Student: Which surface of the target, an antitoxin Xre/MbcA/ParS-like toxin-binding domain-containing protein from an unclassified Curtobacterium, does this minibinder cover?

Target: MNDDRRAFLIKSHSITEEQLYRAERNVARGALVLKQLETWMNEAWRTTSMRDTAALLHSSEDELHDAVAKGSLMSVRIGDEERIPTWQLSSRVPGELLPHLDALLPTLLPQWSPTTIGAFFRTRQEDLRDFGSKTPAAWLDDGGDPEAILRIIEAAERR

Starting binder: MSKDLKELLDLVKKFIEKQKKKGNPEDTKSFLILVEIVLDIYEKDPKADKKIKKILDIMRIFFGIK

Predicted complex (target, then binder):
Amino acid sequence: MNDDRRAFLIKSHSITEEQLYRAERNVARGALVLKQLETWMNEAWRTTSMRDTAALLHSSEDELHDAVAKGSLMSVRIGDEERIPTWQLSSRVPGELLPHLDALLPTLLPQWSPTTIGAFFRTRQEDLRDFGSKTPAAWLDDGGDPEAILRIIEAAERR
Amino acid sequence: MSKDLKELLDLVKKFIEKQKKKGNPEDTKSFLILVEIVLDIYEKDPKADKKIKKILDIMRIFFGIK
Repeated sequence: MNDDRRAFLIKSHSITEEQLYRAERNVARGALVLKQLETWMNEAWRTTSMRDTAALLHSSEDELHDAVAKGSLMSVRIGDEERIPTWQLSSRVPGELLPHLDALLPTLLPQWSPTTIGAFFRTRQEDLRDFGSKTPAAWLDDGGDPEAILRIIEAAERR
Repeated sequence: MSKDLKELLDLVKKFIEKQKKKGNPEDTKSFLILVEIVLDIYEKDPKADKKIKKILDIMRIFFGIK
């Protein structure tokens, strides 16, 4: 970001230096790319209520709240309502979650926003290859080893 | 979907269309930085409407988007 824009944002108290530093770091490491951003925003905002999610999964709202508390499912708050981002649902098996979310979400939730996590799971990764690169969501849905995704996360955090 | 996130998505769509006509890598980097900041604020405090709106308005000015 050029010096004039940076100075304006700071002097107007629109953002802090820390907010700017974090965002610059995240963009530099490729955590957010423009060509995928519109898709990520649509996917992040494609959520379903706790009640409807429970119906889709043949479960109860109490079971979903327990899963969120355990880190095996991620929720977001939209307004005053807790909702479930639908990217966590299997495309192969209706009524099921993606496998191995409980192995991955506890690693990500302390350090990434729900929108960033959703974007990560929907972005093709060179290290997740079959016939071409796969997204982490497609990798899991196809029975891929979650350890491959963990290695990508760990590499991103060392940068 | 909240009003702020819908407004951010509209900005993203318009920026992408603008970059197709007259791409600028430095503007793209600056835009992504501000999007990340808005998303981080929204995730931590979804009721920070005034702060988010202020940043969205600055983005319109910086990038020439209505």

Tutor: Its three helices cover the target's N-terminal helices and loops, from M1 to W45, a largely nonpolar surface dotted with polar and charged residues. All structures and binding outcomes here are computed, with none measured. Each mutant is compared with the template, the best design so far, and swaps always name binder residues.

Student: What does V12Q do? V12, in the first helix, rests against the target's L37.

Tutor: Predicted affinity decreases sharply, and the binder has no reliable placement. A polar amide is probably a poor partner for that leucine.

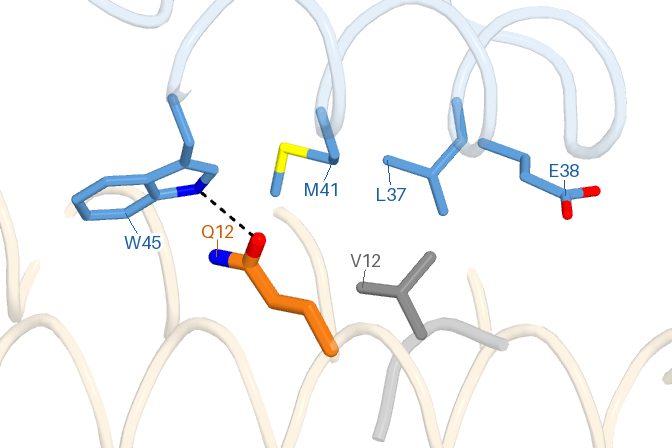
V12Q near target L37, E38, M41 and W45, with the old side chain gray, the new one orange and target residues blue. Dashes in these pictures mark polar contacts in a single prediction; the discussion ignores those that don't recur across predictions.

Student: And L5Q+I41V? L5 has no consistent target contact, and I41, in the second helix, grazes the target's Q19.

Tutor: Predicted affinity decreases, again without a dependable pose. Such sparse contacts don't explain it, and either swap could be responsible.

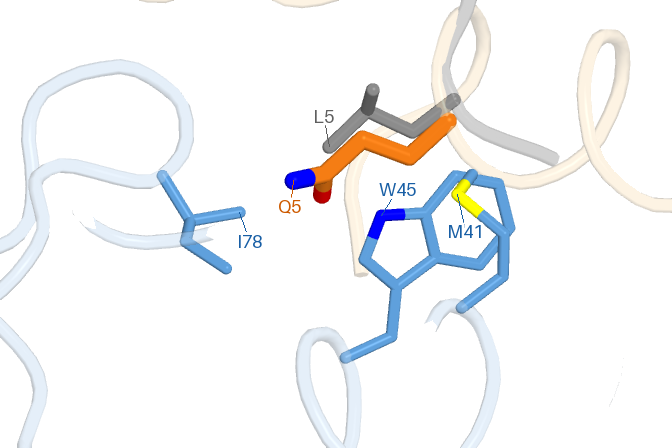
L5Q overlaid on the template's pose, near target M41, W45 and I78.

Student: How about S30D? That second-helix serine sits against the target's M1.

Tutor: Here predicted affinity increases, and this becomes the template. D30 keeps M1, hydrogen bonds to the target's N2 backbone and forms a salt bridge with its R5. The negative charge likely suits that positive patch.

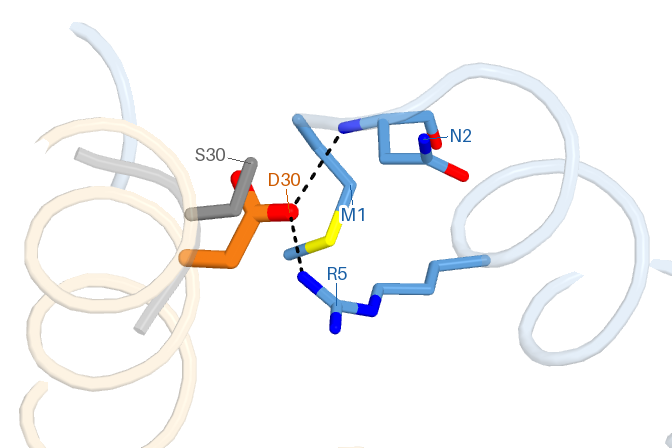
S30D with target M1, N2 and R5.

Student: In the third helix, I55 touches the target's I15, while F62 covers its R5, F8 and L9 and makes a backbone hydrogen bond with R5. What about I55L+F62I?

Tutor: The decrease in predicted affinity is large. L55 still meets I15, but I62 only packs against R5. Binder I58 also loses the target's L9, and binder F63 loses R5. The missing ring is a plausible cause, though neither swap is tried alone.

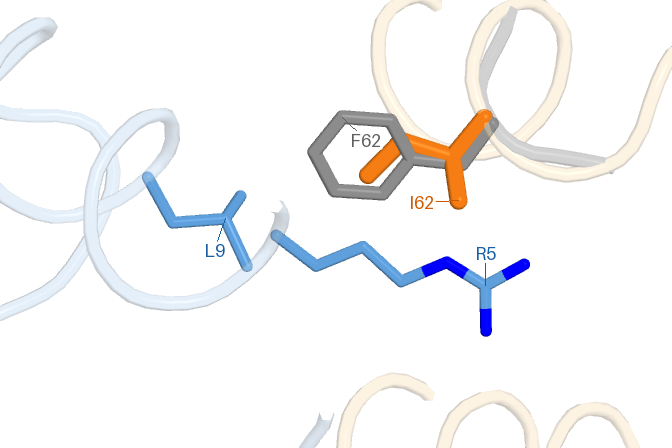
F62I near target R5 and L9, with the old binder overlaid on the new pose.

Student: What happens with D30E, given D30's contacts with target M1, N2 and R5?

Tutor: Predicted affinity decreases. E30 keeps all three, and binder I55 even gains the target's S14, so the contacts offer no explanation. Perhaps the longer, more flexible side chain costs more to hold still.

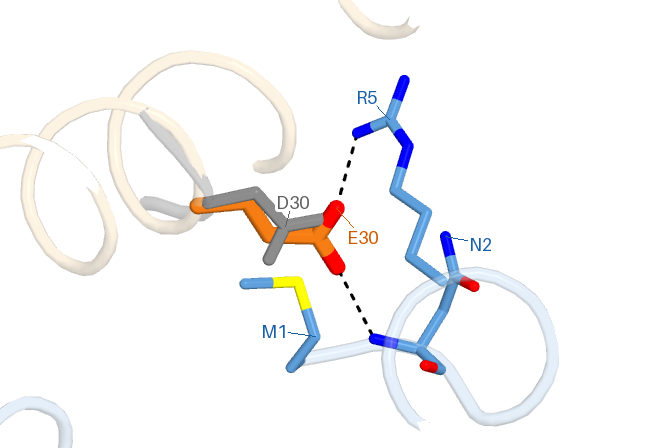
D30E near target M1, N2 and R5, with the old binder overlaid on the new pose.

Student: And L9R? The binder's L9 lies against target W40, M41 and A44.

Tutor: That brings a decrease in predicted affinity. R9 only brushes W40 and M41, and the target's W40 loses binder L39 while gaining V12. A charged tip probably fits this oily patch less well than leucine.

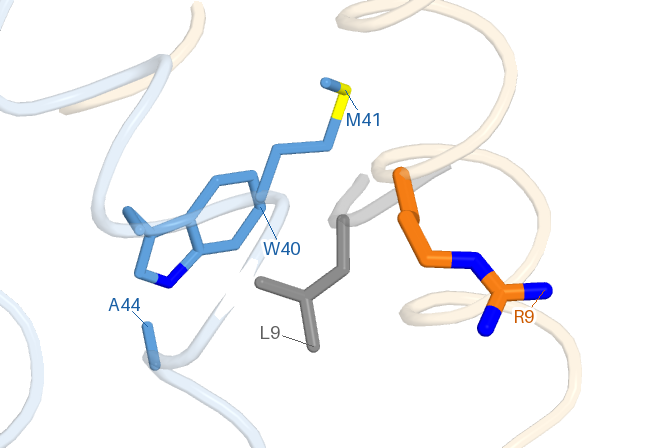
L9R with target W40, M41 and A44.

Student: K54, in the third helix, hydrogen bonds to the target's S12 backbone and leans on its S14. How does K54R fare?

Tutor: Predicted affinity decreases. R54 skims both serines without the hydrogen bond, which may account for it.

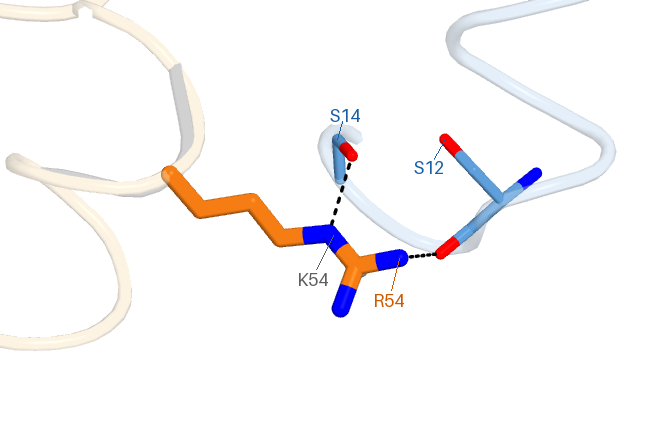
K54R near target S12 and S14, with the old binder overlaid on the new pose.

Student: What about V12Y+K29M? V12 meets the target's L37, and K29 lightly touches its M1 and V27.

Tutor: Predicted affinity decreases steeply. Y12 reaches L37 and M41, and M29 grazes only V27, but the binder shifts. Its F15 and T28 leave the target's L34, and the two chains' L32 residues separate. Tyrosine may be too bulky, though K29M could contribute.

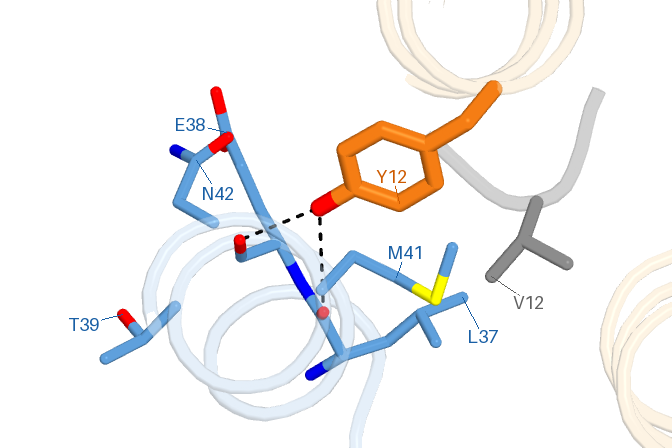
V12Y among target L37, E38, T39, M41 and N42.

Student: And V12L+E36F? Besides V12 on the target's L37, this changes second-helix E36, which touches the target's A23 and hydrogen bonds to its N26.

Tutor: The pair increases predicted affinity and joins D30 in the template. L12 spans L37 and M41, while F36 lies against A23 and N26 without the hydrogen bond. Added nonpolar packing seems to outweigh that loss, along with binder I33 leaving target A23 and binder L39 leaving target W40. The credit can't be divided between the swaps.

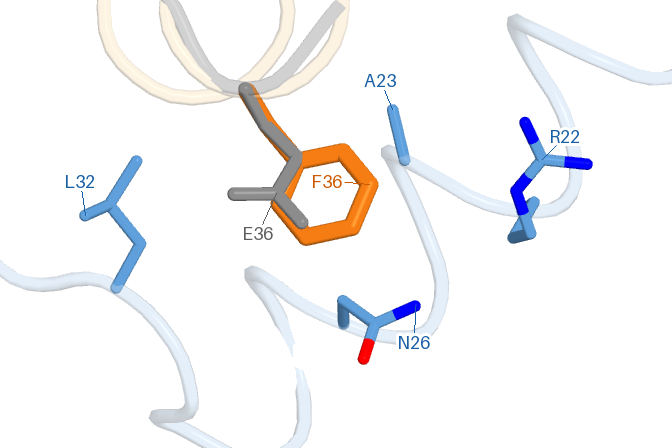
E36F with target R22, A23, N26 and L32.

Student: What does K13R+F36M do? K13 rests on the target's M41, and F36 on its A23 and N26.

Tutor: Predicted affinity holds about level, so the template stays. Both new residues keep those partners, and M36 adds the target's L32, which binder V35 loses. Binder L9 gains target W45, and I33 regains A23. Position 36 apparently doesn't require a ring.

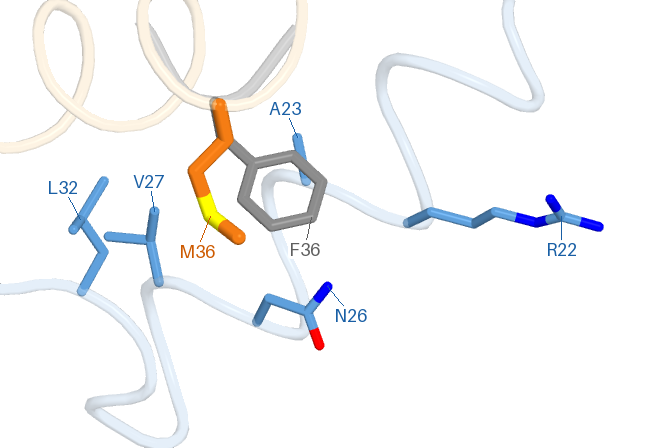
F36M with target R22, A23, N26, V27 and L32.

Student: In the second helix, I33 contacts target M1, E24 and V27, and I37 contacts I15, Q19, L20 and A23. How about I33Y+I37N?

Tutor: Predicted affinity decreases greatly, with no trustworthy pose. Tyrosine might crowd one site while asparagine leaves the other short of nonpolar packing, but their effects aren't separated.

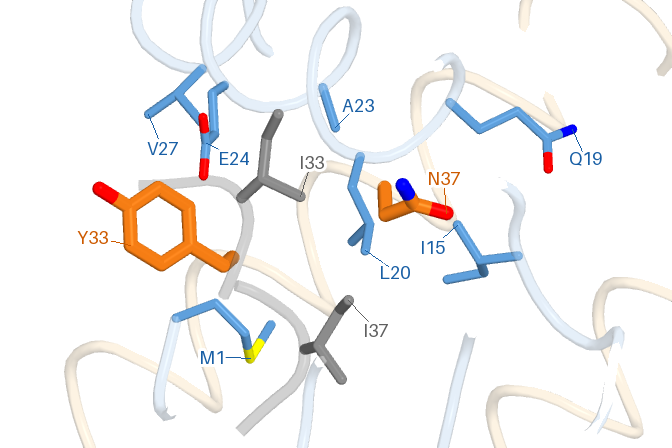
I33Y+I37N among target M1, I15, Q19, L20, A23, E24 and V27.

Student: And F36Y, where the ring meets target A23 and N26?

Tutor: Predicted affinity is essentially unchanged. Y36 keeps both, adds the target's L32 and hydrogen bonds to N26. That bond may merely replace ones the groups would make with water.

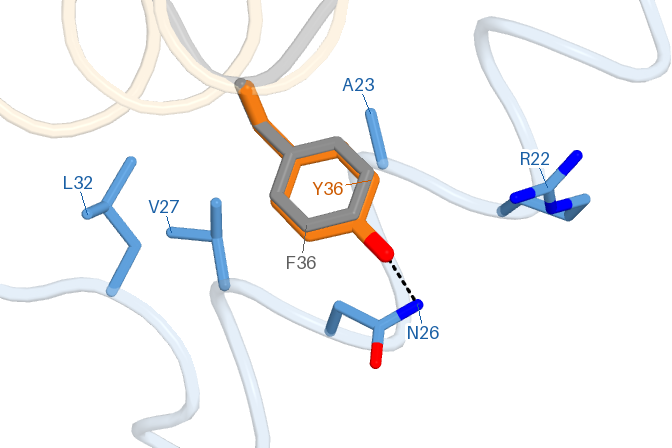
F36Y with target R22, A23, N26, V27 and L32.

Student: What about E26Y+F36Y? F36 has those same partners, and E26 just brushes the target's R5.

Tutor: Again, predicted affinity hardly moves. Y36 behaves as before, Y26 also only brushes R5, and binder F15 loses the target's L34. Position 26 seems too peripheral to matter much.

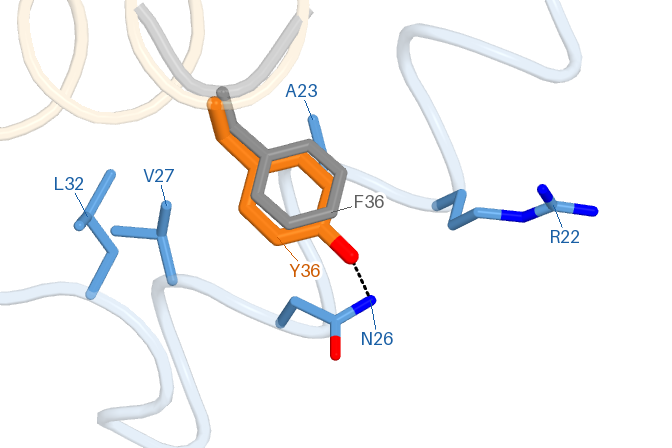
F36Y from the double mutant, with target R22, A23, N26, V27 and L32.

Student: K6, in the first helix, has no regular target partner. What does K6L do?

Tutor: It leaves predicted affinity about the same. L6 finds no partner either, although binder L9 gains the target's W45. A nonpolar side chain presumably adds little with nothing to cover.

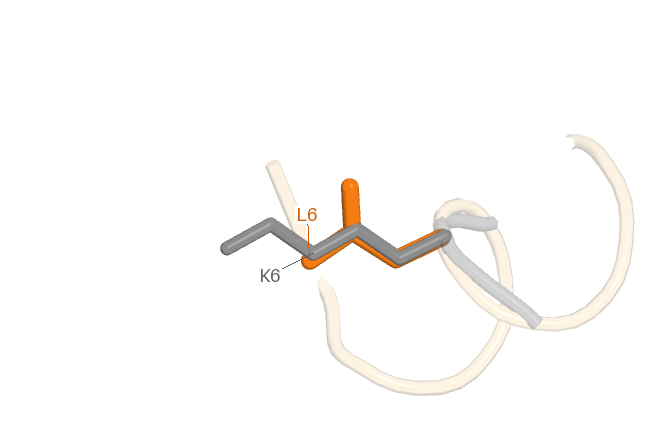
K6L, with no target residue close enough to draw.

Student: And I33F, where isoleucine meets target M1, E24 and V27?

Tutor: There is a large decrease in predicted affinity, and no convincing pose. This swap stands alone, so a ring here is enough to do the damage. With the earlier tyrosine result, it suggests a site too tight for aromatics.

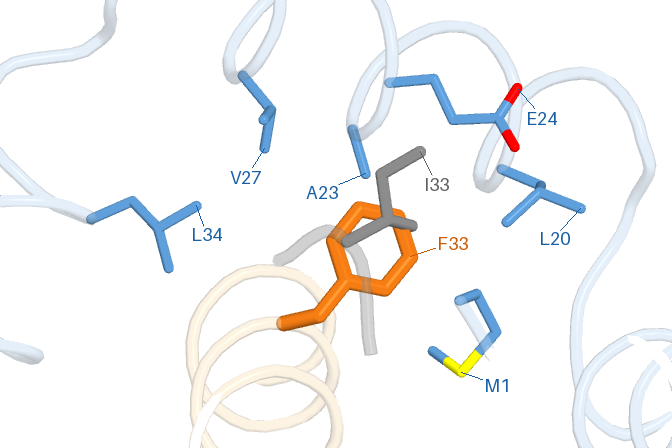
I33F among target M1, L20, A23, E24, V27 and L34.

Student: How does K54R fare on the present template? K54 still bonds to the target's S12 backbone and touches its S14.

Tutor: This time predicted affinity is roughly unchanged. R54 hydrogen bonds to S14 instead, perhaps compensating as it didn't earlier. Arginine offers no gain in either setting.

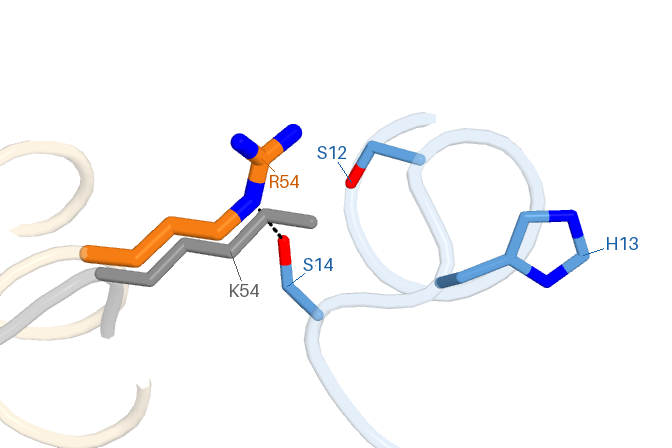
K54R with target S12, H13 and S14.

Student: What about L12Y+F36I? L12 touches target L37 and M41, and F36 touches A23 and N26.

Tutor: Predicted affinity decreases strongly. Y12 moves to the target's L34 and E38, packing against them and bonding to their backbones, while I36 meets its A23 and L32. Binder M1 gains target W45, but binder L8, L9 and K13 lose W40, A44 and M41 respectively. Tyrosine plausibly pushes the first helix out of place, though it is never tried alone at 12.

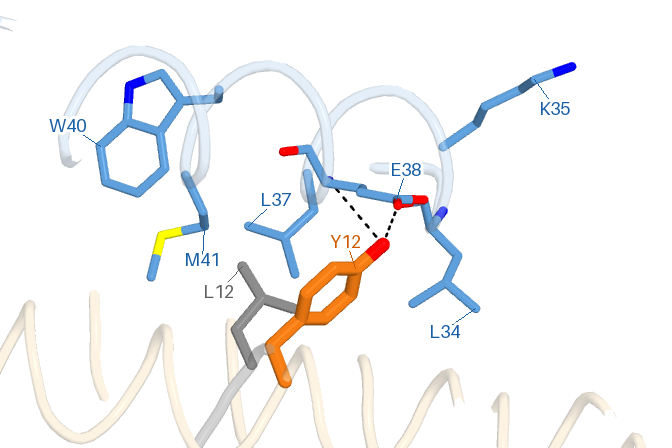
L12Y among target L34, K35, L37, E38, W40 and M41.

Student: And L5I? In this template, L5 rests on the target's W40.

Tutor: Predicted affinity increases, and the swap is kept. I5 stays on W40, and binder L9 gains the target's W45. That contact also appears in mutants with no gain, so it can't fully explain this. Isoleucine's branching may simply fit better.

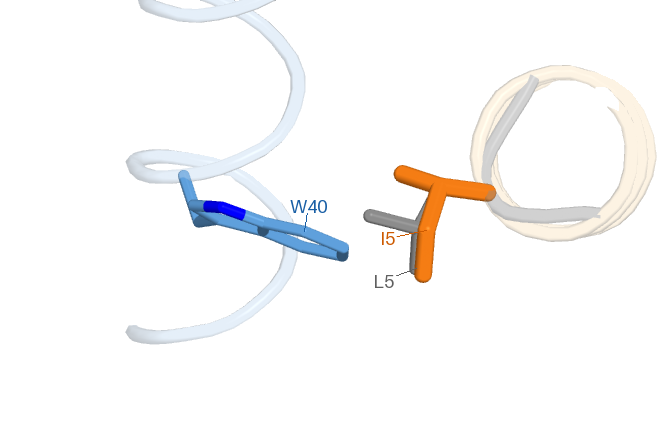
L5I beside target W40.

Student: Which design comes out best overall?

Tutor: The one carrying L5I+V12L+S30D+E36F, with a confidently modelled interface and a large increase in predicted affinity over the start.

Final binder: MSKDIKELLDLLKKFIEKQKKKGNPEDTKDFLILVFIVLDIYEKDPKADKKIKKILDIMRIFFGIK

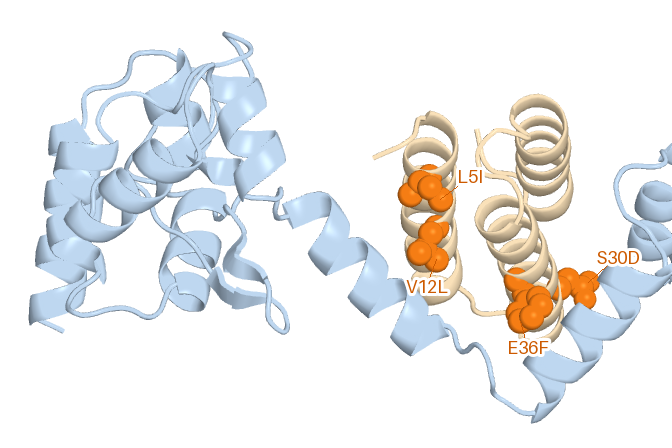
The final complex, with the target pale blue, the binder pale orange and side chains that differ from the start as orange spheres.

Student: So what does this target want from a binder?

Tutor: The predictions favor nonpolar packing by side chains of the right size. In the first helix, that means isoleucine at 5 and leucine at 9 and 12, covering target L37, W40, M41 and W45. In the second, they favor aspartate at 30 beside the target's N2 and R5, and keeping isoleucine at 33 and 37 against its M1 and the stretch from I15 to V27. Position 36 accepts phenylalanine, tyrosine or methionine. In the third, they support keeping K54 by the target's serines, I55 on its I15, and F62 over its R5, F8 and L9.

They argue against arginine at 9, glutamine at 12, glutamate at 30 and rings at 33. Tyrosine at 12, asparagine at 37 and isoleucine at 62 also look risky, though each appears only alongside another swap.